# A helical minibinder on a CENP-V/GFA domain

The binder covers a mixed surface on a CENP-V/GFA domain-containing protein from Pleosporineae: hydrophobic strand residues and a cluster of cysteines, bordered by an arginine-bearing loop and both ends of the chain. Nothing here has been measured; every structure and effect is a prediction.

Target: MTDPAPTKPPLPVFDPQNCQTYPASCHCGIVQYSVLLSPPLAESKVVSCNCSICTRNGYLLVYPERSQLQVKSGEEMLRGYSFGRKRNLHRFCGSCGSAVWFDPRMAEFGDAPPDLLGVNVRMLHGVKVEELDVVHVEDTNL

Starting binder: NEEELEEAIEELRRRMRQKMRRTRRRYEASKRSGDPGGEGSMTQREYEEEAFMIWLQFGFQLQKLEEEAERQ

Folding the sequences together gives this model.
Amino acid sequence: MTDPAPTKPPLPVFDPQNCQTYPASCHCGIVQYSVLLSPPLAESKVVSCNCSICTRNGYLLVYPERSQLQVKSGEEMLRGYSFGRKRNLHRFCGSCGSAVWFDPRMAEFGDAPPDLLGVNVRMLHGVKVEELDVVHVEDTNL
Amino acid sequence: NEEELEEAIEELRRRMRQKMRRTRRRYEASKRSGDPGGEGSMTQREYEEEAFMIWLQFGFQLQKLEEEAERQ
């Protein structure tokens, strides 16, 4: 038991009895991938951040582990953007510009940080944005 | 300047850890009371979700600090 400082955030428990795989692509369709979510998207809290890059990209985010996202085709079209201390690697389609996910490189969070991606659910097929349970980051401060 | 940014990052990290400790203490106290349905009780899942949100807040606020430093 870790005390008095936290070691790492607990991951949401992955439940193989309550999960769903979602096909996803950039707008032009060159980058095709899938995202496995537990719980399924309709039961997930979706994060909206008010920082500049997230606002400009229109991110609506879930945070699966890296292994839960699989690129099916078009990986060679993915480009990367980083700024500041270059911690976050924002991936986008080099053809159509779609912002697909970012890699926060969370190794700096805690002793054994999980390897998560911030995935833009707008790229998942069949998503009705108005039905999402969105949590806004500006509603809570540290 | 670089030194000021590092100090802001350390303060942010300290606040994140403090909030994380407060949340964990609430969860541990809830387990000791033996009142799973009482006011202020916290299930394991609720603890995990709250802790994860604190971690995300830290990451987002860190990014905002870095954006501000880039503009200067």

The binder's helix 2 makes most of the contacts, while helix 1 mainly meets the target's C-terminal L142. Each trial makes one change to the working design, the best so far.

## Trial 1: R71L

R71L is predicted to be neutral for binding. Neither arginine nor leucine keeps a steady target contact from this end of helix 2, so the working design stays as it is.

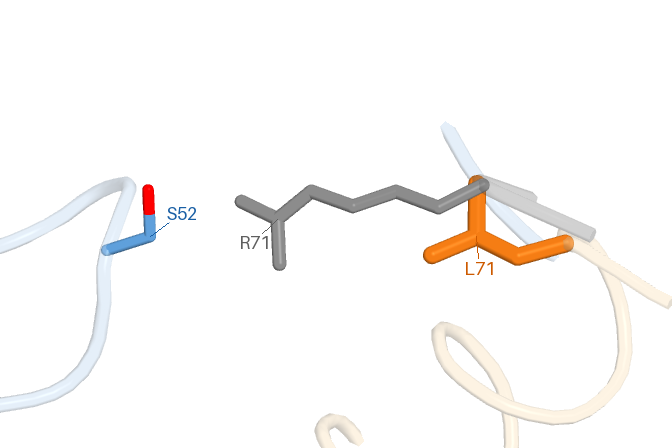
R71L near target S52, with the old side chain gray, the new one orange and target residues blue. Throughout, dashed lines are the polar contacts of just the one model drawn; the description keeps to bonds found in a majority of the models.

## Trial 2: E6V

The E6V variant is expected to bind about as well as the working design and is not kept. Valine gives up the salt bridge from helix 1 to target R85, suggesting that this pair is dispensable. Elsewhere, binder E48 gains packing on target P12, and binder F58 leaves target L142.

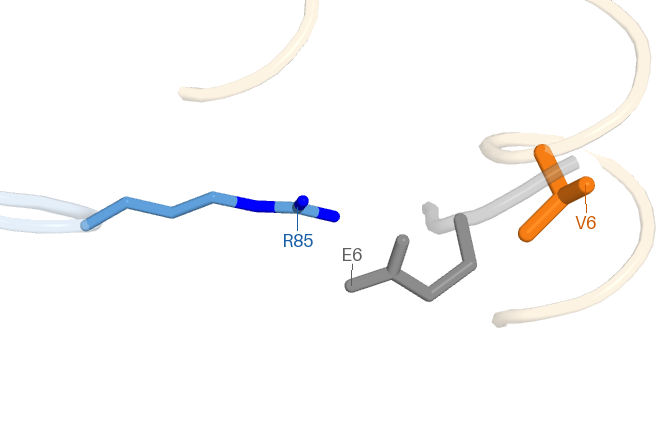
E6V with target R85.

## Trial 3: Q63N

When Q63N is modeled, the complex is essentially unaffected. Glutamine, in helix 2, packs on target F83 and hydrogen-bonds to N88; the shorter asparagine only grazes N88. A smaller amide seems tolerable, but glutamine stays.

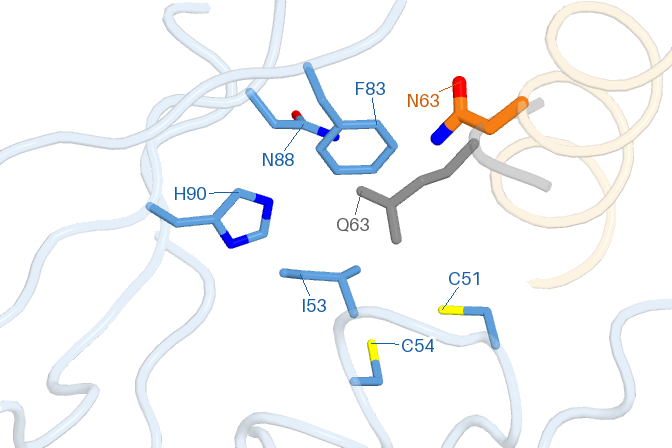
Q63N with target F83, N88 and H90.

## Trial 4: L56A

L56A is predicted to be unfavorable for binding. Leucine packs against target Y63 from the middle of helix 2, and the variant has no reliable placement. A methyl group probably cannot cover the aromatic ring as leucine does.

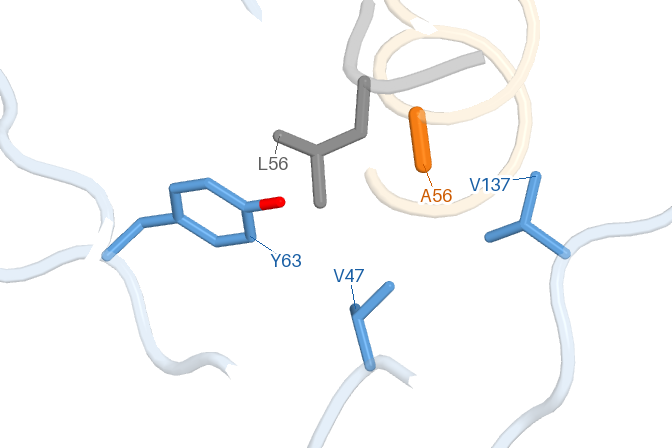
L56A with target V47, Y63 and V137.

## Trial 5: I54M

The I54M variant is expected to bind less avidly than the working design. Isoleucine, in helix 2, only brushes target L142, yet methionine leaves the binding mode uncertain. So slight a contact does not explain the loss.

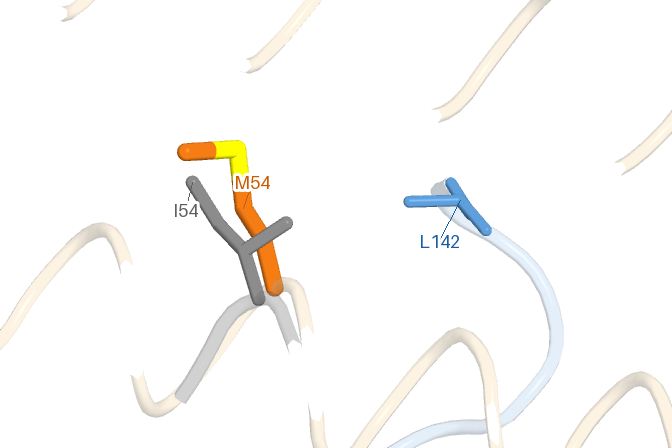
I54M with target L142.

## Trial 6: L56R

When L56R is modeled, the complex is strongly destabilized. Leucine's packing on target Y63 gives way to no dependable arrangement. Arginine fares worse than alanine, plausibly because it brings a bulky charged group to a hydrophobic site.

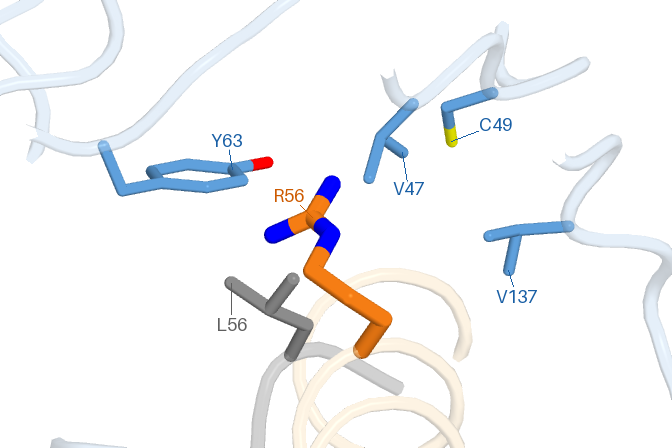
L56R with target V47, C49, Y63 and V137.

## Trial 7: L62F

L62F is predicted to be unfavorable for binding. Leucine lies against target R87 from helix 2, whereas the phenylalanine variant cannot be placed with confidence. A rigid ring may fit poorly beside this loop.

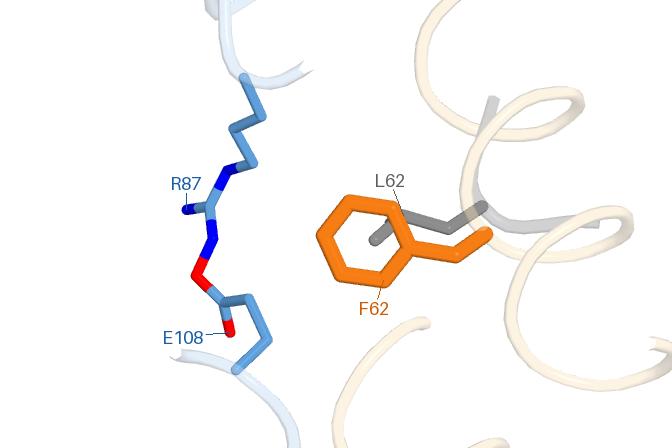
L62F with target R87 and E108.

## Trial 8: M53P

The M53P variant is expected to bind less avidly, and its position on the target is unclear. Methionine makes only glancing contact with target V135, so the likelier cause is the backbone: proline lacks the amide hydrogen that helix 2 needs.

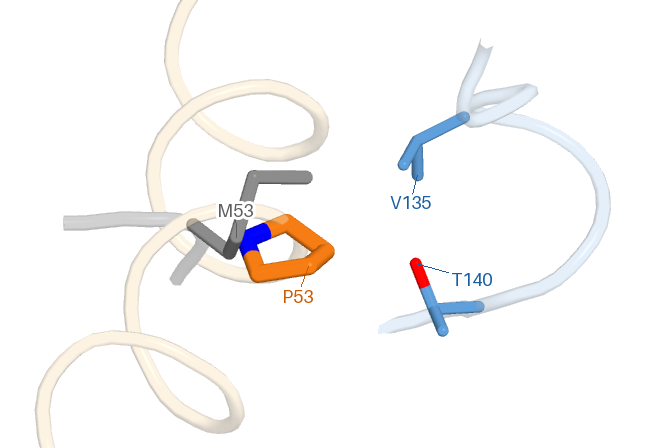
M53P laid onto the working design's pose, with target V135 and T140.

## Trial 9: G59I

When G59I is modeled, the complex is destabilized and no clear binding mode emerges. Glycine has no steady target contact, but it sits between interface residues of helix 2, where a branched side chain may prevent close approach.

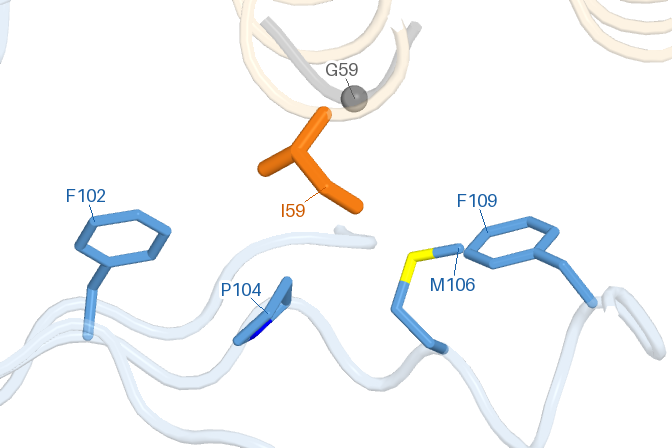
G59I with target F102, P104, M106 and F109.

## Trial 10: L56Q

L56Q is predicted to be unfavorable for binding, again without a trustworthy placement. Glutamine is near leucine in size but polar. With alanine and arginine also losing, target Y63 appears to prefer a substantial nonpolar partner.

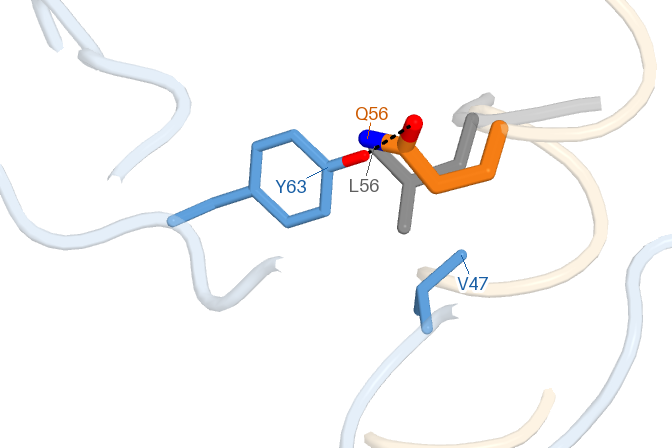
L56Q with target V47 and Y63.

## Trial 11: Q63P

The Q63P variant is expected to bind far less avidly and cannot be positioned reliably. Asparagine gives up most of glutamine's contact with target F83 and N88 at no evident cost, so distortion of helix 2 is the more plausible explanation.

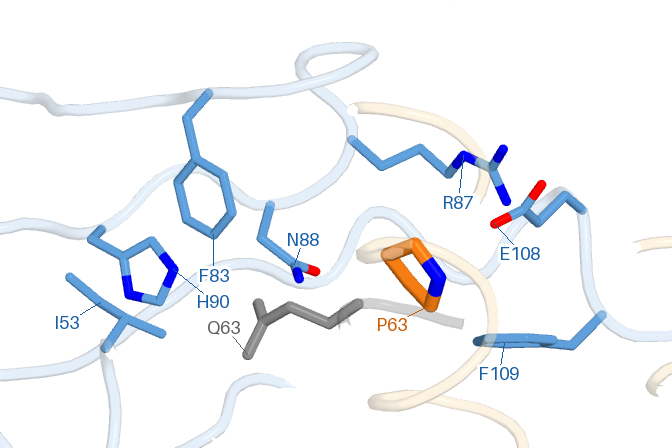
Q63P laid onto the working design's pose, with target F83, R87 and N88.

## Trial 12: Q61N

When Q61N is modeled, the complex is destabilized. Glutamine packs on target L142 from helix 2, while the asparagine variant has no well-defined position. One methylene fewer may leave it short of the target's tail.

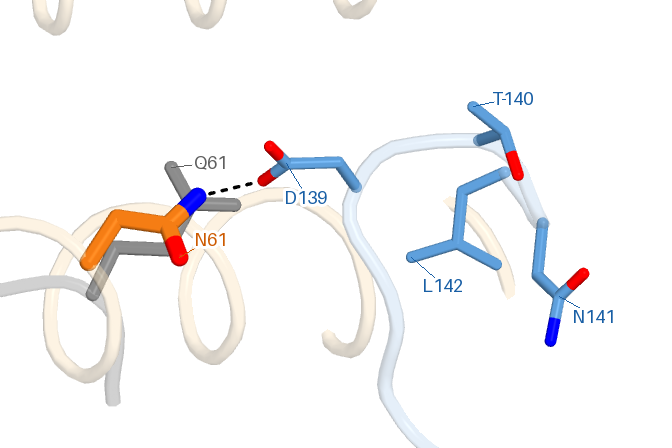
Q61N with target D139, T140, N141 and L142.

## Trial 13: Q63K

Q63K is predicted to be highly unfavorable for binding, leaving no credible placement. Since asparagine is tolerated, losing glutamine's contacts with target F83 and N88 is unlikely to be the whole cause. Lysine's length and positive charge probably suit this site poorly.

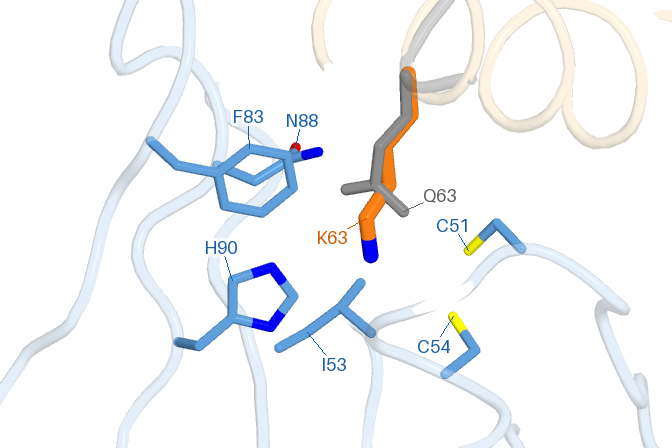
Q63K laid onto the working design's pose, with target F83, N88 and H90.

## Trial 14: R71Q

The R71Q variant is expected to bind about as well as the working design, which remains the starting sequence. Like arginine and leucine, glutamine finds no lasting partner. Elsewhere, binder R21 gains a salt bridge to target D3, and binder W55 loses its packing on target M106.

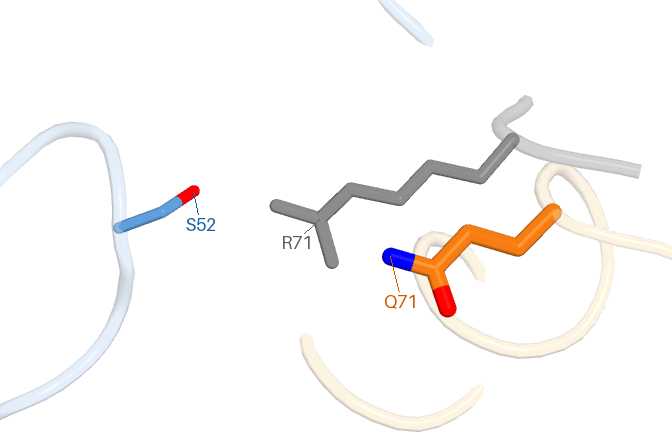
R71Q with target S52.

## Trial 15: F52A

When F52A is modeled, the complex is severely destabilized and the binder's position becomes uncertain. Phenylalanine packs on target Y63 and L116 from helix 2. Removing its ring presumably leaves that hydrophobic patch unfilled.

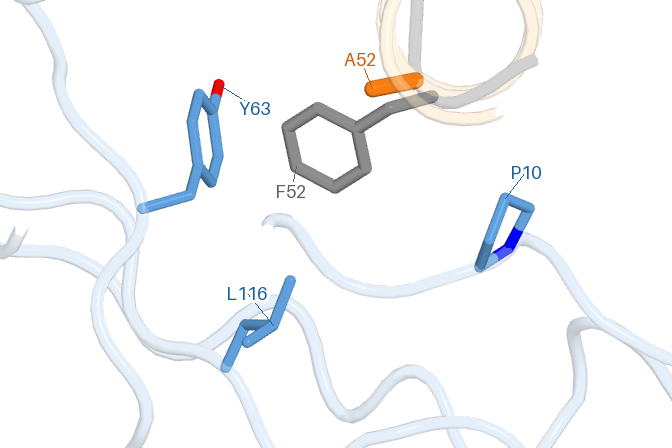
F52A laid onto the working design's pose, with target P10, Y63 and L116.

## Trial 16: E70W

E70W is predicted to be favorable for binding and enters the working design. Glutamate, near the end of helix 2, hydrogen-bonds to the backbone of target G84; tryptophan instead packs on F83 and G84. The broad indole suits an aromatic neighbor and a flat glycine backbone, apparently outweighing the lost bond.

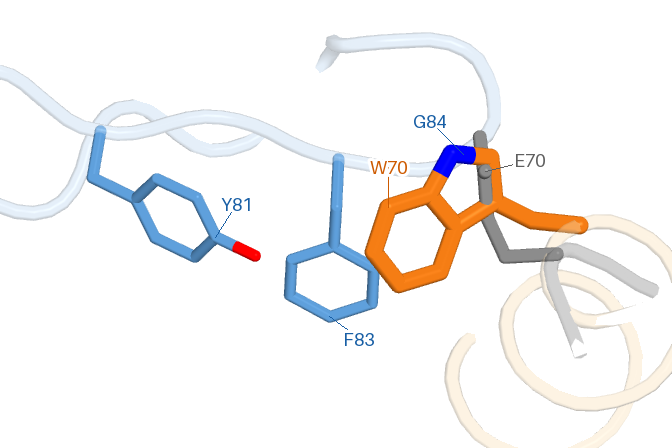
E70W with target Y81, F83 and G84.

## Trial 17: L62R

The L62R variant is expected to bind more avidly than the working design and is carried forward alongside E70W. In this background leucine has no steady target contact. Arginine packs on target R87 despite their like charges, and binder E66, one turn along, gains a salt bridge to R87. Binder M16 meanwhile leaves target L142.

The glutamate may offset the repulsion, and a flexible arginine may fit where phenylalanine, tried in the starting design, seemingly does not.

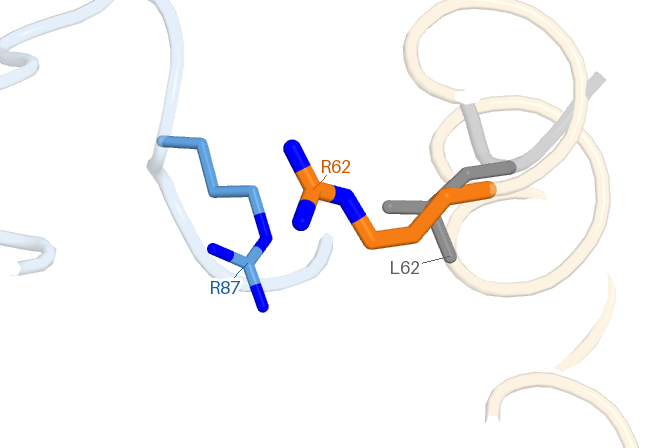
L62R with target R87.

## Trial 18: E66L

When E66L is modeled, the complex is strongly destabilized, so glutamate stays. Leucine preserves the packing on target R85 but loses the salt bridge to R87, probably leaving that arginine and binder R62 without a shared countercharge.

Elsewhere, binder Q57 loses contact with target V137, and binder F60 with target C51 and C54. Binder K19 gains packing on target L142 and a hydrogen bond to the N141 backbone, evidently too little to compensate.

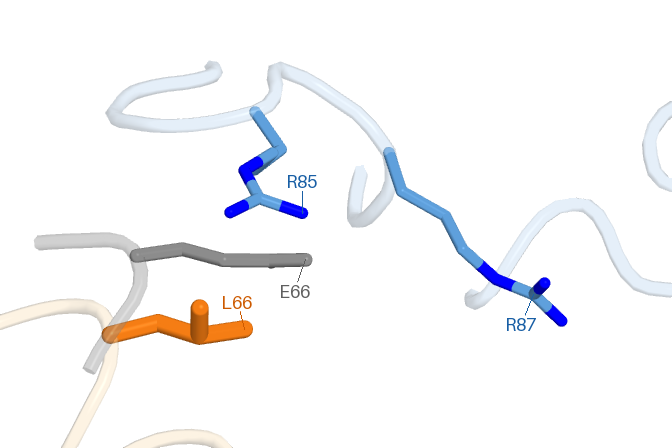
E66L with target R85 and R87.

## The final design

The best design carries L62R/E70W. It has a confidently modeled interface and is predicted to bind far better than the start.

Final binder: NEEELEEAIEELRRRMRQKMRRTRRRYEASKRSGDPGGEGSMTQREYEEEAFMIWLQFGFQRQKLEEEAWRQ

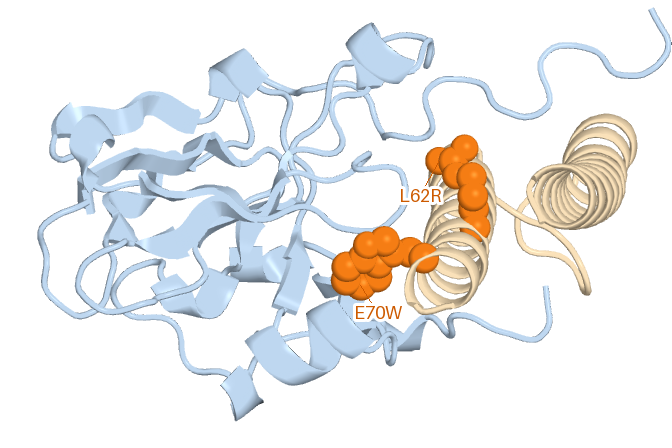
The final complex, target pale blue and binder pale orange, with the side chains of L62R/E70W as orange spheres.

## What this target wants

The predictions favor an intact helix 2 with a hydrophobic center: aromatic F52 against target L11, Y63 and L116, and nonpolar L56 against target V47 and Y63. Binder W55 covers target P10 and M106, and binder F60 covers target C49, C51, C54 and V137, though neither is tested by a change. Along the target's tail, binder Q61 is preferred to a shorter amide.

At the target loop spanning F83 to N88, the models favor tryptophan at binder position 70, a neutral amide at 63, and arginine at 62 supported by glutamate at 66. Binder positions 6 and 71 appear permissive.

The predictions argue against trimming F52, making L56 small, polar or charged, and putting proline at 53 or 63. They also disfavor methionine at 54, isoleucine in place of G59, phenylalanine at 62, lysine at 63, and leucine in place of the E66 that pairs with target R87.